User: The target is a tetratricopeptide repeat protein from Beauveria, possibly just one domain of it: MPYFKMPAYFKKPDYRDWPEEQQLRWCDNQIQLIDAALEAEDYLTALHFCDVALERIGYWPRYSFYIKLLYIYKSRACRCLGRDAEAAVWYKRAKIEYDRENRGE

The starting binder is a nanobody, numbered sequentially along its chain: QVQLVESGGGLVQAGGSLRLSCAASGFAFSLFRIAWYRQAPGKEREWVAAISPLGSSIKYADSVKGRFTISRDNAKNTVYLQMNSLKPEDTAVYYCYVEFEGDYWGQGTQVTVSA

Modelled complex:
């Protein structure tokens, strides 16, 4: 009887299998949260939201646009924090992905 | 080869309207925040409005709130500035701006508002 129900920690999040509509809504909501953090000049929170979004979106390879956008947001937040070297790294990542896709890859 | 080309400026009477366009090319337009600035004769260039890549964040300078509307069409690589209830104080050259591997500005479009 104590083992009749599966413990909550056993159930993995099912977001990897979300319908496409739910994936897109979630992405748009994350961008809204990041935009709000940037408007508030809370750049550390903006970076945190970017990292959360990147981890989940990494399971959805169809959303490379959002991944590039999140890299640009990270670059902006880093630059506003005075972390210019780190900002350049994120900007370069976005540019590499953009150039690869526009070369027909 | 980043290009920003403003258009839609002109002479208009106070209380009138104009719609500016900024056509962009040579970069991944939809990934970047776009802004409008303006510069009146003898004054520093000042920020007017900005729009986030997906349009989920839009900001205006206090002097134009309620009168100007920024929008973007990512399919057309174009940003718009609808200017209503124009005042002589709005007379300036209007520039669109993007930070993409540096600061890029258009050549500007003149807006002149007569009393």
């Amino acid at each position: 009887m104590p083992y009749f129900k599966m413990p909550a920690y056993f159930k993995k999040p099912d977001y990897r299998d979300w319908p496409e509509e739910q994936q897109l809504r979630w992405c748009d909501n994350q961008i809204q949260l990041i935009d709000a953090a940037l408007e508030a000049e809370d750049y550390l929170t903006a970076l945190h939201f970017c990292d959360v979004a990147l981890e989940r979106i990494g399971y959805w390879p169809r959303y490379s646009f959002y991944i590039k956008l999140l890299y640009i947001y990270k670059s902006r937040a880093c630059r506003c924090l005075g972390r210019d070297a780190e900002a350049a790294v994120w900007y370069k990542r976005a540019k590499i992905e953009y150039d690869r896709e526009n070369r027909g890859e | 080869q980043v290009q920003l080309v403003e258009s839609g400026g002109g002479l208009v009477q106070a209380g009138g309207s104009l719609r500016l366009s900024c056509a962009a090319s040579g970069f991944a337009f939809s990934l970047f925040r776009i802004a409008w600035y303006r510069q009146a004769p003898g004054k520093e260039r000042e920020w007017v409005a900005a729009i986030s890549p997906l349009g989920s964040s839009i900001k205006y300078a206090d002097s134009v709130k309620g009168r100007f509307t920024i929008s973007r069409d990512n399919a057309k690589n174009t940003v718009y500035l609808q200017m209503n209830s124009l005042k002589p104080e709005d007379t300036a050259v209007y520039y669109c701006y993007v930070e993409f591997e540096g600061d890029y500005w258009g050549q500007g479009t003149q807006v002149t508002v007569s009393a």

Where does it sit?

Advisor: All structures and binding outcomes here are predicted, and none is measured. The nanobody lies across the target's helices. Its CDR1 meets a largely hydrophobic stretch that includes target F65, L69, I72, Y91 and Y98. CDR2 covers target I31, L69 and Y73 and hydrogen-bonds to the acidic D35 and E39. CDR3 reaches target R79 and Y91.

User: The first round makes R33->L in CDR1 and S52->L in CDR2. What happens?

Advisor: Binder R33 sits near the like-charged target R76, and binder S52 hydrogen-bonds to target D35. The pair scores far below the starting design, with no reliable placement on the target. Leucine cannot make that hydrogen bond, but either mutation could be responsible.

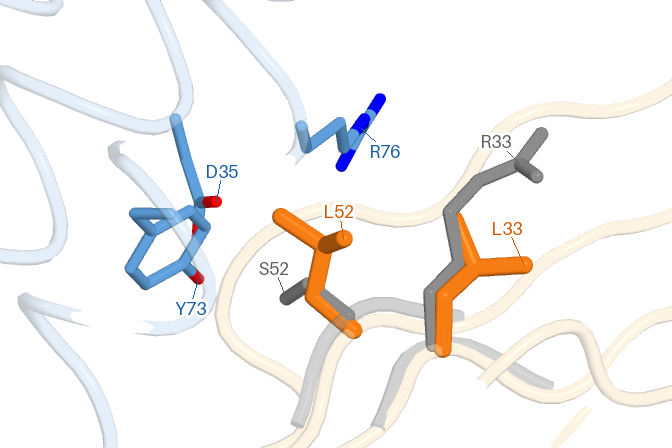
R33->L and S52->L near target D35, Y73 and R76, with old side chains gray, new ones orange and target residues blue. Throughout, dashed lines are the polar contacts of just the one model drawn; the text goes by what most predictions agree on, which may be fewer bonds.

User: What about S52->P with L54->I, both in CDR2?

Advisor: Besides S52's bond to target D35, this involves binder L54, which rests against target I31, F65 and L69. The variant is predicted to bind worse. I54 keeps those neighbors and adds target Y66, but P52 has no consistent partner, and binder P53 loses target Y73. The loop may shift, though the two effects cannot be separated.

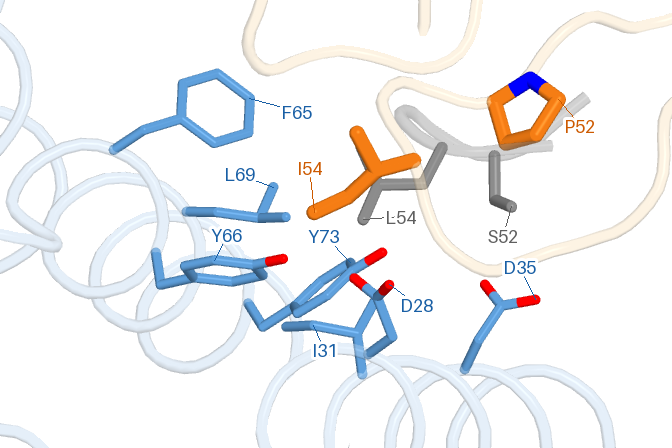
S52->P and L54->I beside target I31, D35, F65, Y66 and L69.

User: And S52->L alone?

Advisor: This replaces only the serine bonded to target D35. The modelled interaction gets much weaker, and the binding position becomes uncertain. Leucine here is enough to cause a large drop, probably by putting nonpolar bulk where the carboxylate had a small hydrogen-bond donor.

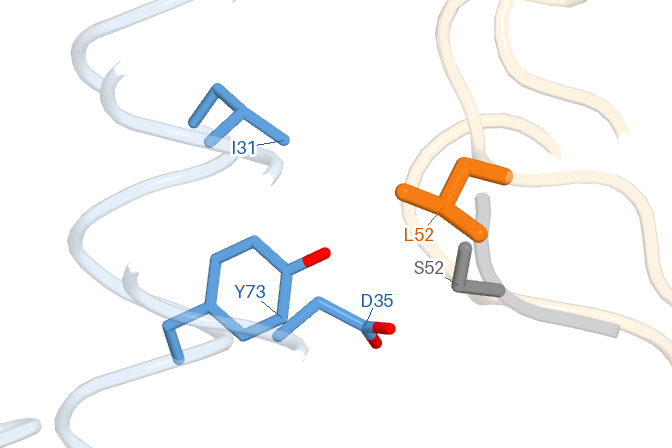
S52->L with target I31, D35 and Y73.

User: How does R33->Q do?

Advisor: It removes the binder's positive charge next to target R76. The calculation disfavors it. Q33 only grazes R76. Easing repulsion might be expected to help, and the contacts do not explain why it doesn't.

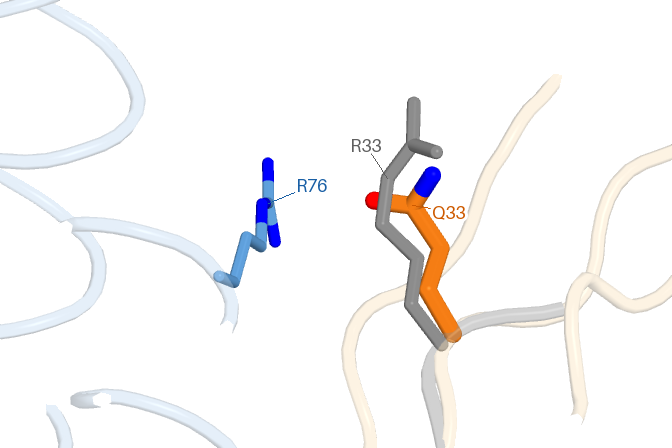
R33->Q next to target R76.

User: Suppose F32->W in CDR1 comes with S52->K.

Advisor: Binder F32 lies against target I72 and Y91, while S52 bonds to target D35. Together the mutations are predicted to diminish binding sharply, leaving no dependable docked structure. Lysine could in principle pair with aspartate, but both replacements are larger and either may crowd the interface.

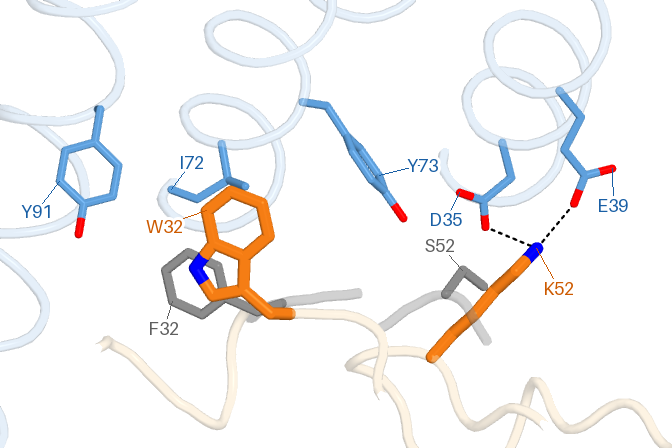
F32->W and S52->K among target D35, E39, I72, Y73 and Y91.

User: What does F27->Q do in CDR1?

Advisor: The binder's phenylalanine only brushes target Y98. The mutant scores below the starting design, even though Q27 makes fuller contact with Y98. The ring may matter more for supporting CDR1 than for touching the target.

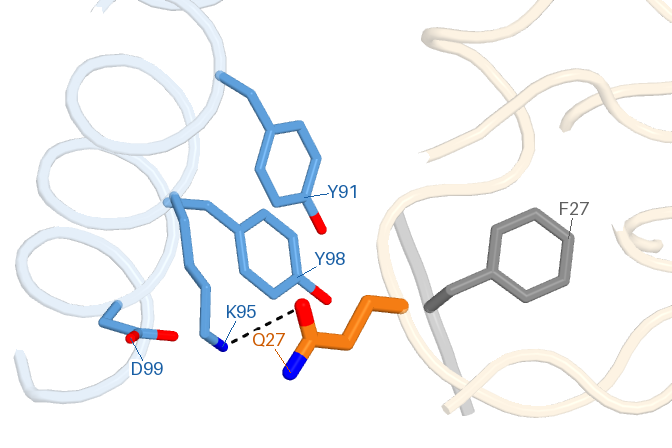
F27->Q near target Y91, K95 and Y98.

User: And E101->M, in CDR3?

Advisor: Binder E101 lies against target Y91. The mutation is predicted to boost binding, and it becomes the best design so far. M101 stays on Y91, while binder F100 moves from Y91 to target R76 and binder E99 loses its salt bridge to target R79. An uncharged, flexible side chain probably suits the aromatic surface better than a carboxylate.

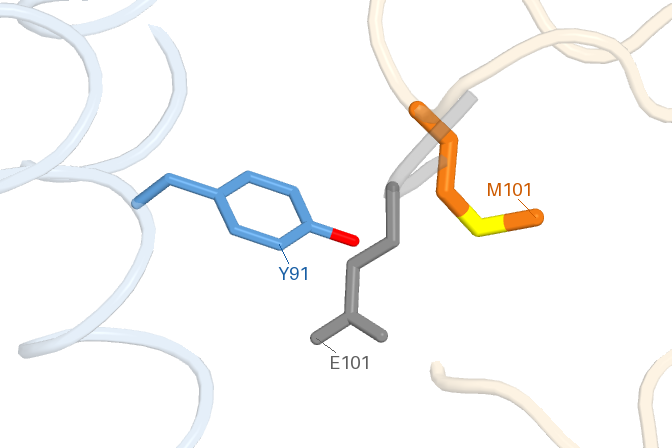
E101->M against target Y91.

User: On that background, what about L54->S?

Advisor: Binder L54 occupies the patch formed by target I31, F65 and L69. With serine, the design is predicted to bind far worse and has no trustworthy placement. A small polar residue likely leaves that hydrophobic patch uncovered.

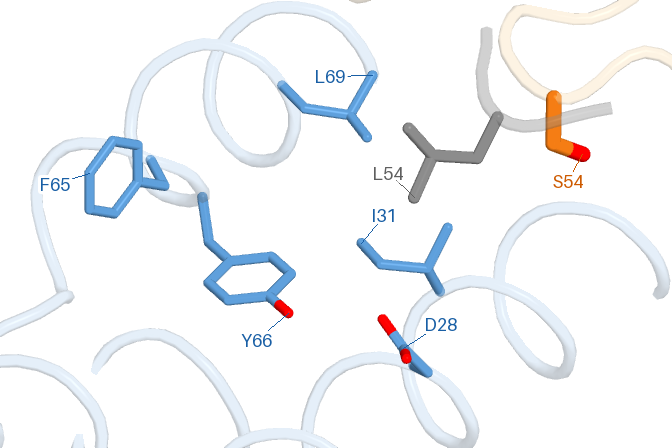
L54->S by target I31, F65, Y66 and L69.

User: How does the pair S57->A in CDR2 and F100->I in CDR3 fare?

Advisor: Binder S57 touches target D35 and hydrogen-bonds to target E39, and binder F100 now touches target R76 and C80. The calculation favors the pair, so both mutations join E101->M in the best design so far. A57 keeps D35 but gives up the hydrogen bond. I100 settles on target Y91, binder E99 regains its salt bridge with target R79, and binder M101 reaches target A88. CDR3 seems better seated, but neither mutation can be credited alone.

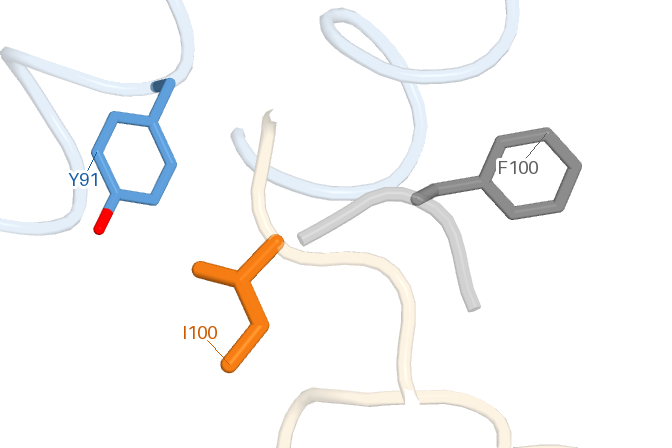
F100->I beside target Y91.

User: What if the mutation is L54->D?

Advisor: It replaces the binder leucine that covers target I31, F65 and L69. The result scores far below the best design so far, and the complex cannot be modelled with confidence. Like serine, aspartate probably fails to cover the patch, and it also brings negative charge near target D28 and D35.

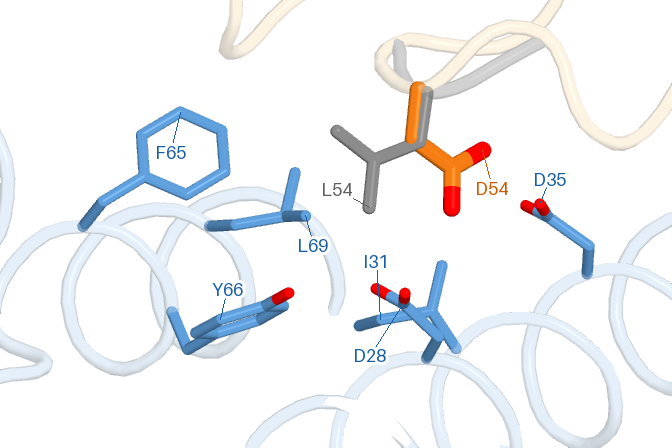
L54->D amid target D28, I31, D35, F65 and L69.

User: And F27->T?

Advisor: Binder F27 still has only a glancing contact with target Y98. The modelled interaction gets much weaker. T27 touches Y98 just as lightly, but binder L31 loses its contact with target I72. Together with the glutamine result, this suggests that the phenylalanine helps hold CDR1 in shape.

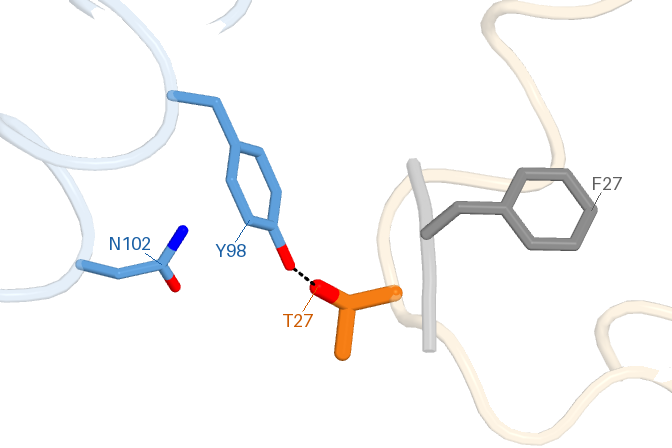
F27->T near target Y98 and N102.

User: What comes of S52->P with I100->Y?

Advisor: Binder S52 bonds to target D35, and binder I100 sits on target Y91. This combination is strongly disfavored by the calculation. Y100 adds a hydrogen bond to Y91, but P52 touches D35 without bonding to it. Binder S30 also loses target F65, and binder M101 loses target A88. The missing serine is a plausible cause, although the tyrosine may contribute.

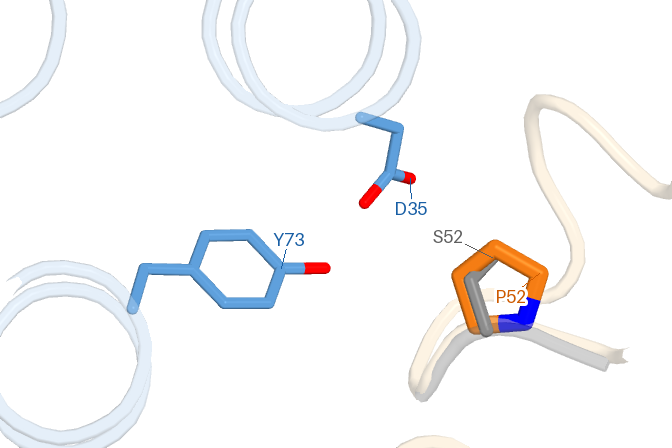
S52->P with target D35 and Y73.

User: Take S30->L in CDR1 with P53->R in CDR2.

Advisor: Binder S30 touches target F65, and binder P53 nestles against target L69 and Y73. The variant is predicted to bind much worse, with no clear docking position. A long, charged arginine may fit poorly where a compact proline sat, but the leucine's share is unknown.

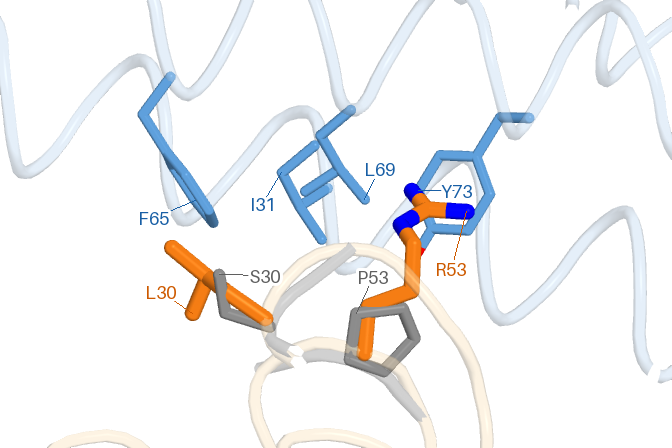
S30->L and P53->R around target I31, F65, L69 and Y73.

User: What about two lysines, L31->K in CDR1 and S52->K?

Advisor: Binder L31 is tucked among target F65, K68, L69 and I72, and S52 has its bond to target D35. The pair is predicted to diminish binding greatly, and the model gives no reliable complex. K31 would bring positive charge into a mostly nonpolar site beside target K68. Every variant lacking S52 has also scored lower, so the cause stays ambiguous.

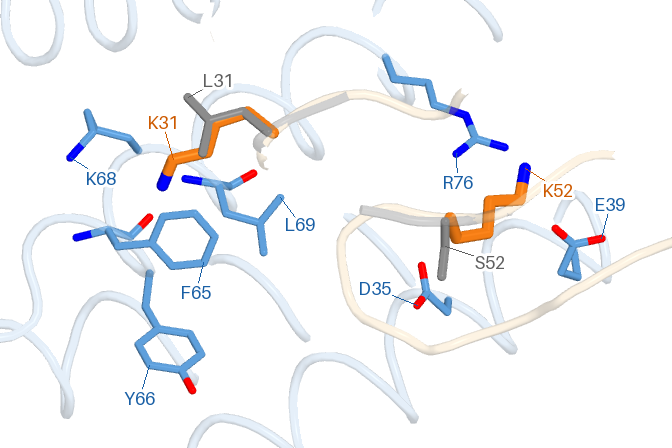
L31->K and S52->K near target D35, E39, F65, K68 and L69.

User: How does A28->M do in CDR1?

Advisor: The binder's alanine touches only target Y98. Methionine scores above the best design so far and is carried forward. M28 keeps Y98 and extends to target Y91 and K95. Its length probably lets it cover aromatic surface and the hydrocarbon part of the lysine, which alanine cannot reach.

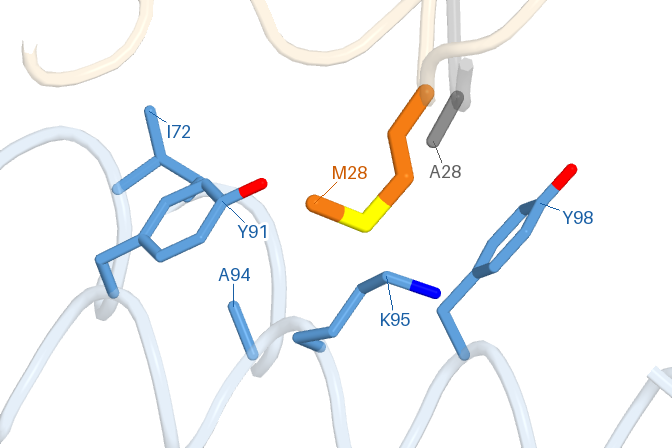
A28->M alongside target Y91, K95 and Y98.

User: And A57->Y?

Advisor: Binder A57 rests against target D35. Predicted binding is about the same, so the alanine stays. Y57 spreads over target D35, A36 and E39, and binder R33 picks up E39 while binder K59 loses it. The gains and losses may simply cancel.

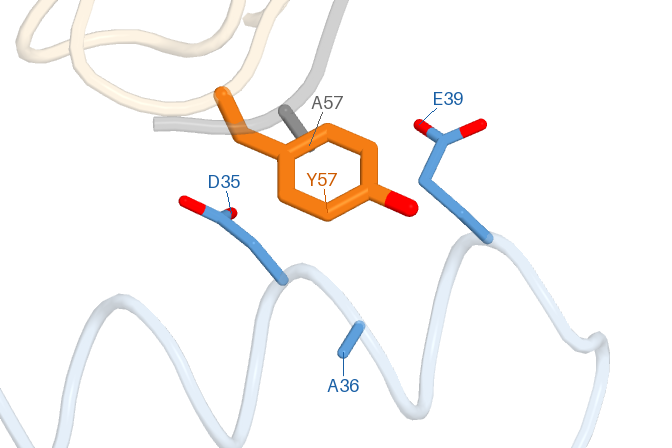
A57->Y over target D35, A36 and E39.

User: What does L31->I do?

Advisor: It changes the branching of the binder side chain that meets target F65, K68, L69 and I72. The mutant scores far below the best design so far. I31 keeps the same neighbors, but binder M28 loses target Y91. Branching closer to the backbone may nudge CDR1, though the contacts hardly account for so large a drop.

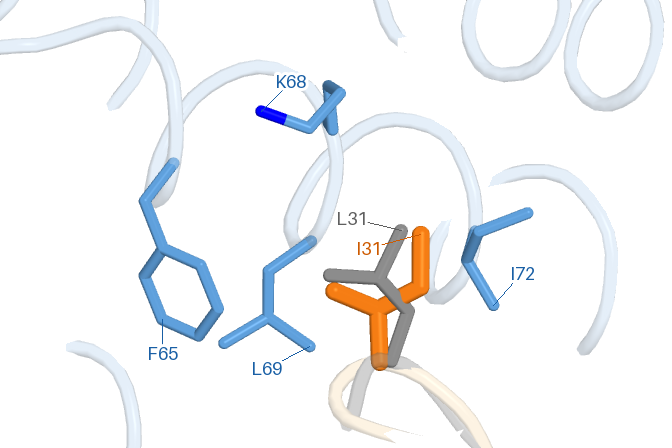
L31->I among target F65, K68, L69 and I72.

User: Which design comes out best overall?

Advisor: The one carrying A28->M, S57->A, F100->I and E101->M, which is predicted to bind far better than the start and has a confidently modelled interface: QVQLVESGGGLVQAGGSLRLSCAASGFMFSLFRIAWYRQAPGKEREWVAAISPLGSAIKYADSVKGRFTISRDNAKNTVYLQMNSLKPEDTAVYYCYVEIMGDYWGQGTQVTVSA

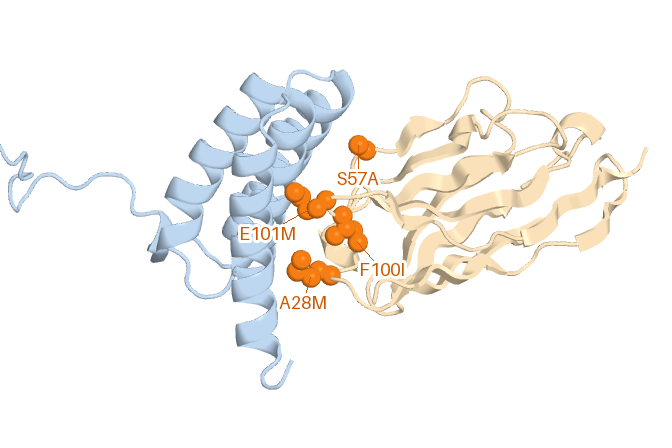
The final complex, with the target pale blue, the binder pale orange and the side chains that differ from the start as orange spheres.

User: So what does this target want from a binder?

Advisor: The predictions favor nonpolar side chains around target Y91. Binder M28 spans target Y91, K95 and Y98, binder F32 and I100 also meet Y91, and binder M101 covers target R79, A87, A88 and Y91. Both methionines help as single mutations, whereas I100 is favored only as part of a pair.

On the neighboring hydrophobic surface, the predictions favor leucine at binder 31, against target F65, K68, L69 and I72, and at binder 54, against target I31, F65 and L69. Binder P53 sits between them on target L69 and Y73. The polar contacts retained are binder S52 and S56 with target D35, and binder E99 with target R79. Binder 57 accepts either alanine or tyrosine.

The calculations argue against replacing binder S52, putting serine or aspartate at 54, or even swapping leucine for isoleucine at 31. They also favor keeping binder F27 and R33, although one hardly meets the target and the other faces a like charge.